# Substitutions in a minibinder against an Ig-like domain-containing protein

The target was an Ig-like domain-containing protein from Eubacteriales.

Target sequence: MTITLASGKKQVISVTVQKTTVRTTKITGLKSSVTVARNKKLTLKPVISPITSQEKVTYSSSNKKIATVSSSGVITGKKKGTAYITVKSGKIRKKVKVVVMS

Starting binder sequence: SNPIVEIVVVIPLSKDGSEATIVLVVVDSEGTQYRDTLSLPASELKSKGLAVLRSHRRKLAERMRAEGTASVLEFAEEIERRFRETVAEIQ

The two are predicted to dock like this:
Amino acid sequence: MTITLASGKKQVISVTVQKTTVRTTKITGLKSSVTVARNKKLTLKPVISPITSQEKVTYSSSNKKIATVSSSGVITGKKKGTAYITVKSGKIRKKVKVVVMS
Amino acid sequence: SNPIVEIVVVIPLSKDGSEATIVLVVVDSEGTQYRDTLSLPASELKSKGLAVLRSHRRKLAERMRAEGTASVLEFAEEIERRFRETVAEIQ
Repeated sequence: MTITLASGKKQVISVTVQKTTVRTTKITGLKSSVTVARNKKLTLKPVISPITSQEKVTYSSSNKKIATVSSSGVITGKKKGTAYITVKSGKIRKKVKVVVMS
Repeated sequence: SNPIVEIVVVIPLSKDGSEATIVLVVVDSEGTQYRDTLSLPASELKSKGLAVLRSHRRKLAERMRAEGTASVLEFAEEIERRFRETVAEIQ
């Protein structure tokens, strides 16, 4: 269903019961490498396909002393160096190289 | 600003119907997805499902506020009405 705001902008709203399991088949919207300064943040914005996937998105860092990542995908630079953030949804994984600058 | 162009709520049920998951996805005009998921006993959907949906909405709004997106709250009543109707039809 499409709803038009007073501004003229449109939104599609759907609420459905899903009787079959829908798993993630693809993660896009991620660069192979990103750079973040120490004590600065960068938010990862993965795009999960299909949009109706029921599988949660999780994040992990290869080296939390160099870069950390929150459950919402916010990377914080900690120490100069390189770490890898793994973005996972179901069986699909993507790695993002994080270069932390001084 | 990045207006919201799509809001999706999906309620996956487990094969035996004992578990439900509430998935909220919000997509902005640049194609950015904001999503949150939580599983709960299906028997608790009517009593607790709306609270879970509201929690998802609040978490996503906090992330989207930094990126200039505000319209999720504008449609909260319509989303909640449809959620209640959809859950009521699960039998």

All structures and binding effects described here were computed, and none was tested experimentally.

## p.Phe75Ile

Placed in the starting binder, which served as the first baseline, p.Phe75Ile shifted predicted binding unfavorably. Phe75, on binder helix 2, had rested against target Ile3, Leu5, Gln11 and Ile13. Isoleucine kept the hydrophobic partners but lost Gln11, suggesting that the broad aromatic ring covered this surface better than a compact, branched chain. Phe75 stayed.

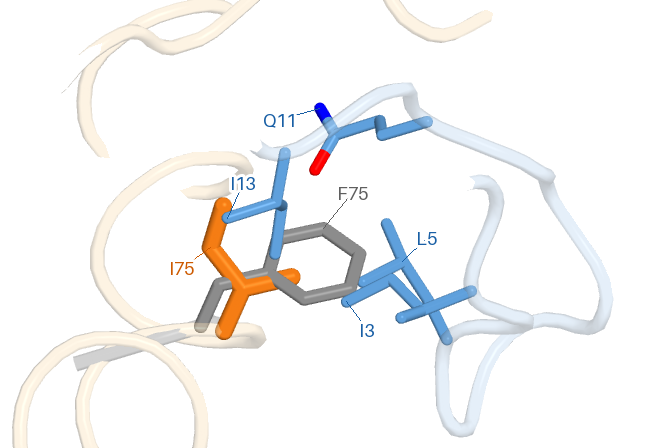
Binder p.Phe75Ile is shown with the old side chain gray, the new one orange, and target Ile3, Leu5, Gln11 and Ile13 blue. Here and below, any dashes link polar atoms that lie close in one sampled model; the text goes by what most predictions agree on, which may be fewer bonds.

## p.Arg35Lys

Modeling suggested that p.Arg35Lys greatly loosened binding relative to the baseline. Arg35, on binder strand 3, had lain against target Ile48 and hydrogen-bonded to the backbone of target Ile51 and Ser53. The lysine variant could not be placed reliably and was discarded. Since lysine preserved the charge, arginine's branched set of hydrogen-bond donors probably mattered.

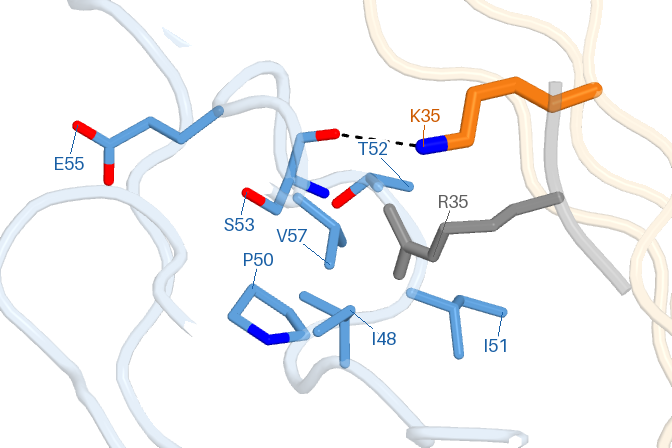
Binder p.Arg35Lys is shown near target Ile48, Ile51 and Ser53.

## p.Glu78Asp

With p.Glu78Asp, the binder was predicted to grip the target better. This helix 2 side chain became one methylene shorter while keeping its charge and its contact with target Ile3. Elsewhere, binder Val23 lost contact with target Gln54. The contacts did not explain the gain, but the variant became the baseline.

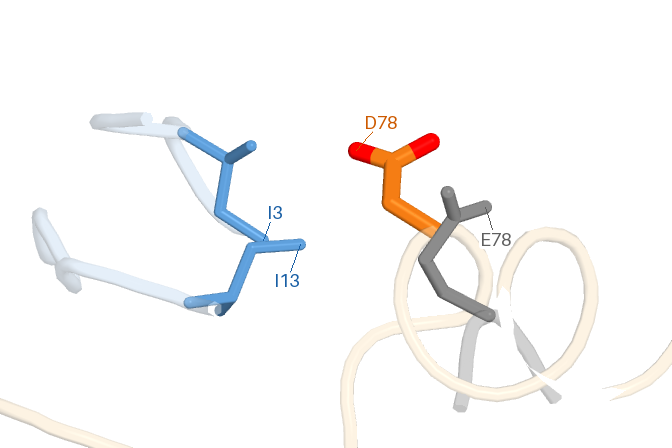
Binder p.Glu78Asp is shown beside target Ile3 and Ile13.

## p.Glu74Tyr, p.Asp78Tyr and p.Thr86Trp

In the variant combining p.Glu74Tyr, p.Asp78Tyr and p.Thr86Trp, the binder's predicted hold was weaker. Along helix 2, position 74 traded a hydrogen bond to target Ser7 for packing against Leu5. Position 78 moved from target Ile3 to Met1 and Ile13, and position 86 from target Val15 and Thr16 to Val17.

Meanwhile, binder Leu13 lost target Val17, and binder Arg82 lost target Met1. The bulky rings may have displaced existing contacts, although none could be blamed individually. All were dropped.

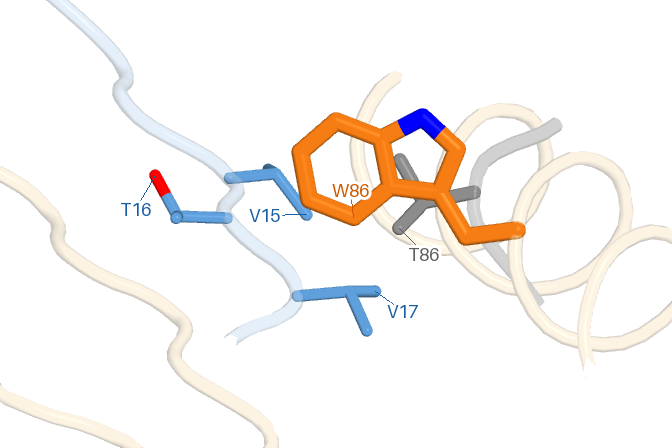
Binder p.Thr86Trp is shown with target Val15, Thr16 and Val17.

## p.Asp36Glu

The p.Asp36Glu substitution was about neutral for predicted binding. Neither acidic side chain at this strand 3 position made a persistent target contact, consistent with the extra length mattering little. Binder Val23 regained target Gln54, but the baseline kept Asp36.

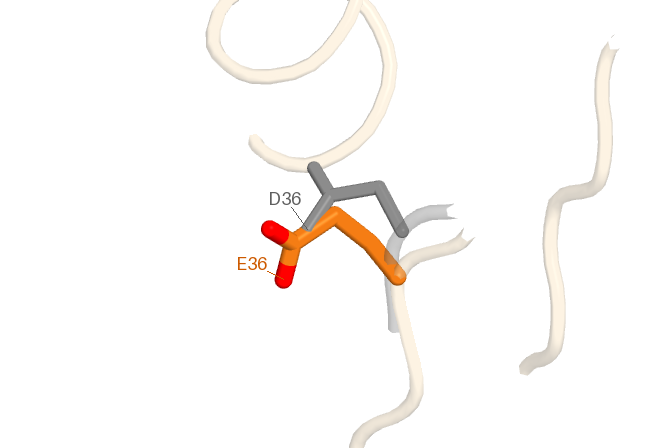
Binder p.Asp36Glu is shown with no target residue close enough to draw.

## p.Val5Ile, p.Ile7Phe and p.Arg35Ile

In the variant carrying p.Val5Ile, p.Ile7Phe and p.Arg35Ile, predicted recognition of the target was far poorer. On binder strand 1, Val5 had paired its backbone with target Val12, and Ile7 with target Val12 and Ser14. No dependable bound arrangement emerged for the variant, and it was discarded. Isoleucine could not reproduce the side-chain hydrogen bonds of binder Arg35, a plausible cause, though the larger strand 1 residues may also have contributed.

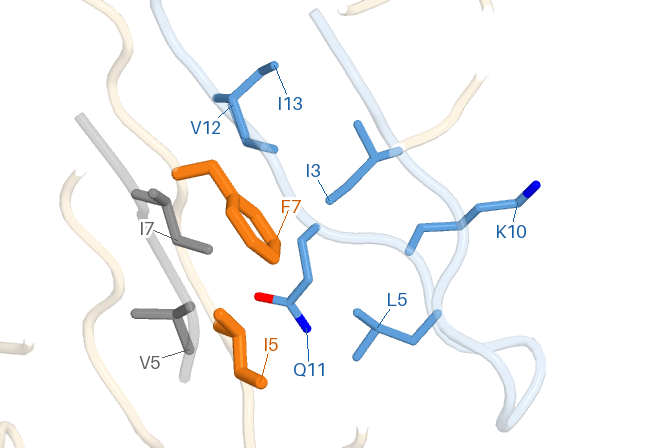
Binder p.Ile7Phe and p.Val5Ile are shown near target Ile3, Leu5 and Lys10 through Ile13.

## p.Val25Trp

Introduced into the baseline, p.Val25Trp caused a large unfavorable shift in predicted binding. Val25, on binder strand 2, had made a hydrophobic contact with target Ile51, whereas the tryptophan variant had no trustworthy placement. The indole was probably too large for the space, and valine stayed.

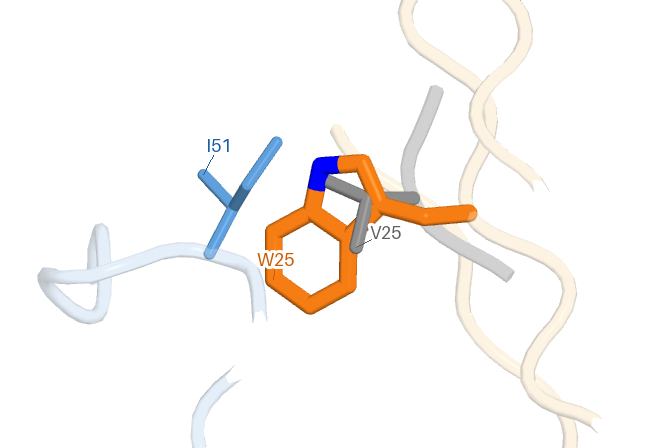
Binder p.Val25Trp is shown beside target Ile51.

## p.Arg35His

Modeling suggested that p.Arg35His left binding much looser than in the baseline. As with lysine, the bound arrangement was uncertain. Histidine could donate hydrogen bonds, but probably lacked the reach to bridge the backbone of target Ile51 and Ser53. Arginine was retained.

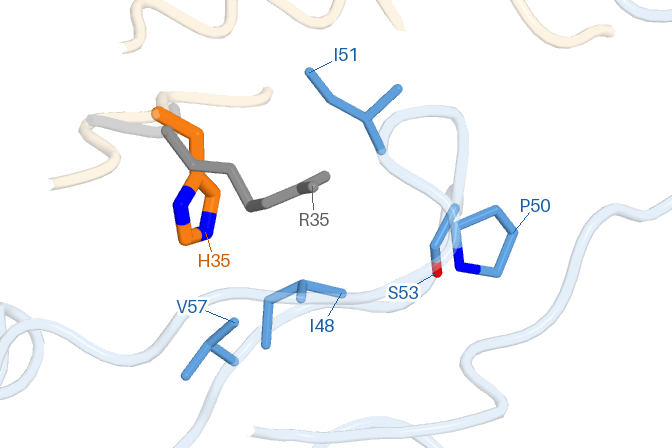
Binder p.Arg35His is overlaid on the earlier design's pose, near target Ile48, Ile51 and Ser53.

## p.Pro12Asn

With p.Pro12Asn, the binder gripped the target better in the model. Proline, on binder strand 1, had packed against target Gln18 and Gln54. Asparagine kept both contacts and added hydrogen bonds to Gln54 and the backbone of target Thr20. Its amide appeared to suit these polar loops better than a ring with no donor. Binder Val23 also regained target Gln54, while binder Thr86 lost target Thr16. This variant became the baseline.

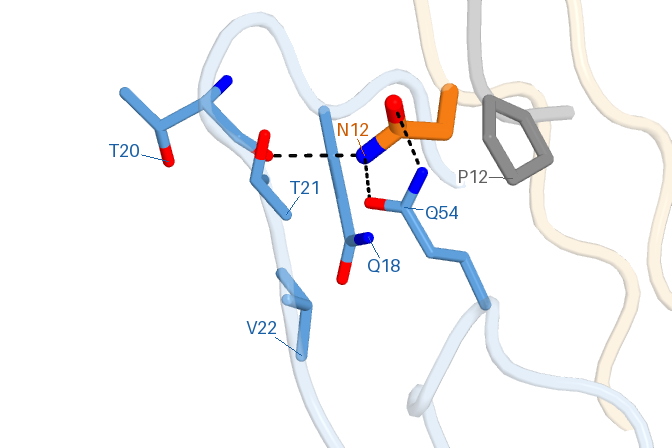
Binder p.Pro12Asn is shown near target Gln18, Thr20 and Gln54.

## p.Val25Leu

In the p.Val25Leu variant, the binder's computed hold was weaker. Leucine still touched target Ile51, but binder Val8 lost its contact with that residue, and binder Glu74 lost target Leu5. New contacts from binder Phe75 and Arg82 did not compensate. Even one extra carbon may have disturbed the fit around target Ile51, and Val25 stayed.

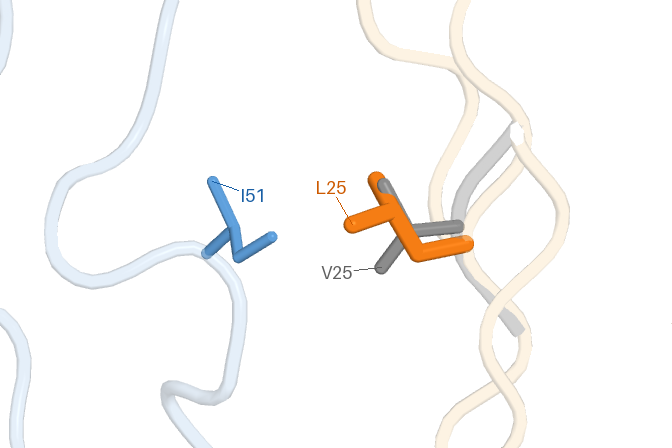
Binder p.Val25Leu is shown beside target Ile51.

## p.Thr37Val, p.Leu38Ala and p.Leu60Val

Together, p.Thr37Val, p.Leu38Ala and p.Leu60Val helped predicted binding. On binder strand 3, Thr37 had only grazed target Gln54 and Lys56. Valine, with a methyl replacing the hydroxyl, settled against Lys56, perhaps favoring its hydrocarbon portion. Binder positions 38, on the same strand, and 60, on helix 1, had no lasting target contact before or after.

Elsewhere, binder Ile7 gained target Ile13, and binder Glu67 gained a hydrogen bond to target Thr43 and packing against Lys45, while binder Val8 and Glu74 lost contacts. The benefit could not be assigned to one substitution, and all three entered the baseline.

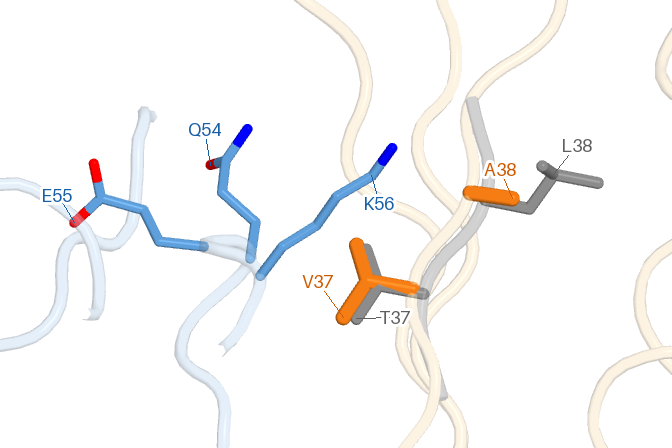
Binder p.Thr37Val and p.Leu38Ala are shown with target Gln54, Glu55 and Lys56.

## p.Val25Met

Placed in the new baseline, p.Val25Met shifted predicted binding sharply for the worse. Methionine touched target Ile51 as valine had, so the contacts did not explain the loss. Taken with leucine and tryptophan, the result suggested a preference for a short, branched side chain. Valine remained.

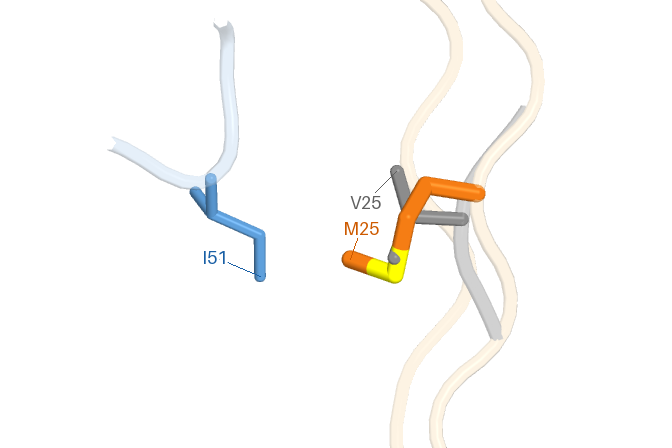
Binder p.Val25Met is shown beside target Ile51.

## p.Arg82Glu

The modeled complex suggested that p.Arg82Glu loosened binding. Arg82, on binder helix 2, had stretched across target Met1, Ile13 and Val15, whereas glutamate reached only Val15. Binder Ile7 and Phe75 also lost target Ile13, although binder Ile11 gained target Val17. The shorter, acidic chain probably covered this hydrophobic patch less well, and it was not kept.

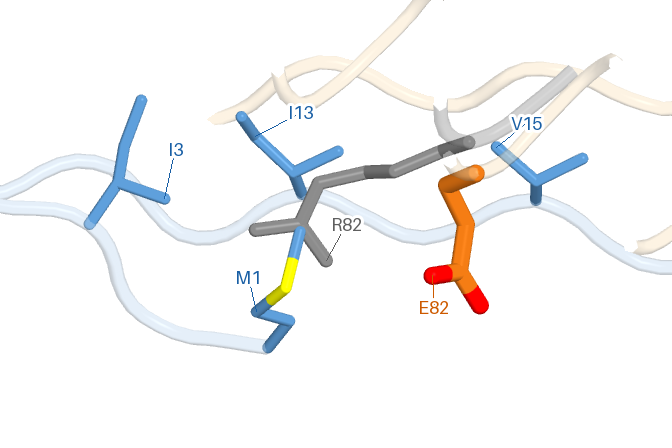
Binder p.Arg82Glu is shown with target Met1, Ile3, Ile13 and Val15.

## p.Val5Trp, p.Val9His and p.Thr86His

With p.Val5Trp, p.Val9His and p.Thr86His, the binder was predicted to grip far worse. On strand 1, Val5 had only brushed the target, while Trp5 paired its backbone with target Lys10 and Val12 and touched Gln11. Binder His9 kept the backbone bonds to target Ser14 and Thr16. Both histidines retained contact with target Val15, and His86, on helix 2, added target Val17.

However, binder Leu13 lost target Val17, and binder Phe75 and Arg82 lost target Ile13. Polar rings may have suited this hydrophobic face poorly, but their effects were not separated from tryptophan's. The baseline stood.

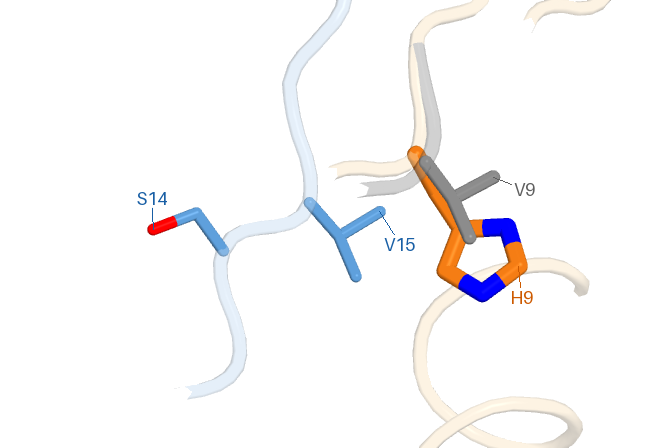
Binder p.Val9His is shown with target Ser14 and Val15.

## p.Gln33Asn

In the p.Gln33Asn variant, the predicted hold was much weaker. Gln33, on binder strand 3, had packed against target Val47 and Ile48 and hydrogen-bonded to the latter's backbone. Asparagine scarcely reached either, and binder Glu67 lost its bond to target Thr43. The amide apparently needed glutamine's extra methylene, and Gln33 stayed.

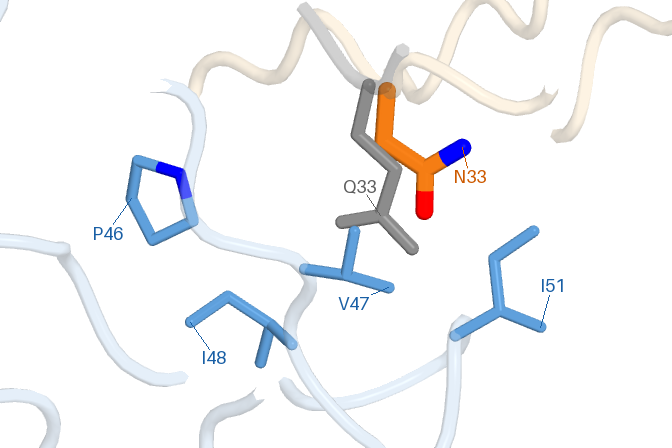
Binder p.Gln33Asn is shown with target Pro46, Val47, Ile48 and Ile51.

## p.Ile4Tyr

The p.Ile4Tyr substitution hurt predicted binding. In the binder's N-terminal loop, a backbone hydrogen bond to target Gln11 gave way to packing against target Lys10 and Val12. Binder Val5 gained backbone pairing with target Lys10, but binder Phe75 and Arg82 lost target Ile13. Accommodating the ring may have cost helix 2 some packing, and isoleucine was kept.

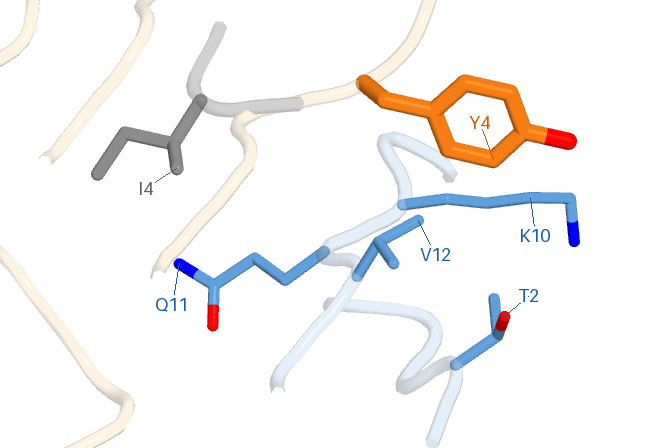
Binder p.Ile4Tyr is shown near target Lys10, Gln11 and Val12, with the old binder overlaid on the new pose.

## p.Val10His

In the p.Val10His variant, predicted recognition was poorer. Val10, on binder strand 1, had touched target Gln18 and Thr52. Histidine kept these, added packing against target Thr16 and Val17, and hydrogen-bonded to Thr16 and Gln18. However, binder Ile7 and Arg82 lost target Ile13. That loss, or the cost of burying a polar ring, may have outweighed the additions. Valine stayed.

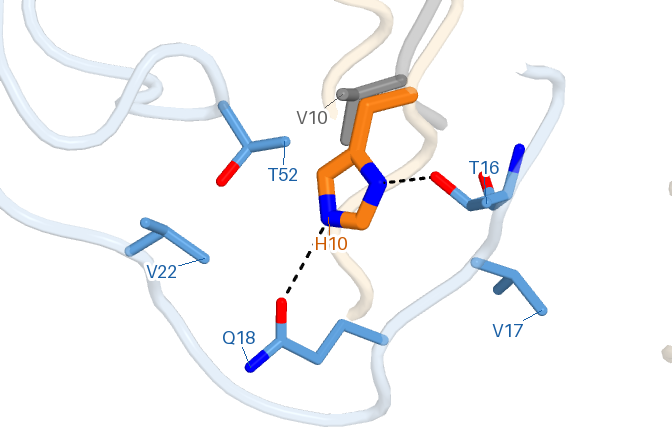
Binder p.Val10His is shown near target Thr16, Val17, Gln18 and Thr52.

## The resulting design

The best design carried p.Pro12Asn, p.Thr37Val, p.Leu38Ala, p.Leu60Val and p.Glu78Asp, and its predicted binding was far better than that of the starting binder.

Final binder sequence: SNPIVEIVVVINLSKDGSEATIVLVVVDSEGTQYRDVASLPASELKSKGLAVLRSHRRKVAERMRAEGTASVLEFAEDIERRFRETVAEIQ

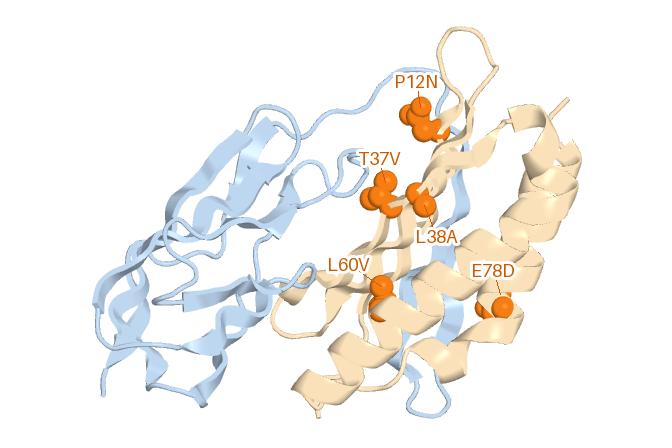
The final complex is shown with the target pale blue, the binder pale orange, and side chains differing from the start as orange spheres.

In this confidently modeled interface, binder Ile7, Val9, Ile11 and Leu13 paired their backbones with the target strand from Val12 to Gln18. Alongside them, the predictions favored aromatic Phe75 and long Arg82 over the hydrophobic face around target Ile13, with a short acid at binder position 78.

They also favored polar binder side chains able to reach the target backbone: asparagine at 12, glutamine at 33 and arginine at 35. Aliphatic residues were preferred at binder positions 4, 10 and 25, while Val37 was supported only in combination with Ala38 and Val60.

The predictions argued against enlarging binder Val25, shortening Gln33, replacing Arg35 or reversing the charge at 82. They likewise disfavored rings that gained local contacts while established packing on target Ile13 or Val17 was lost.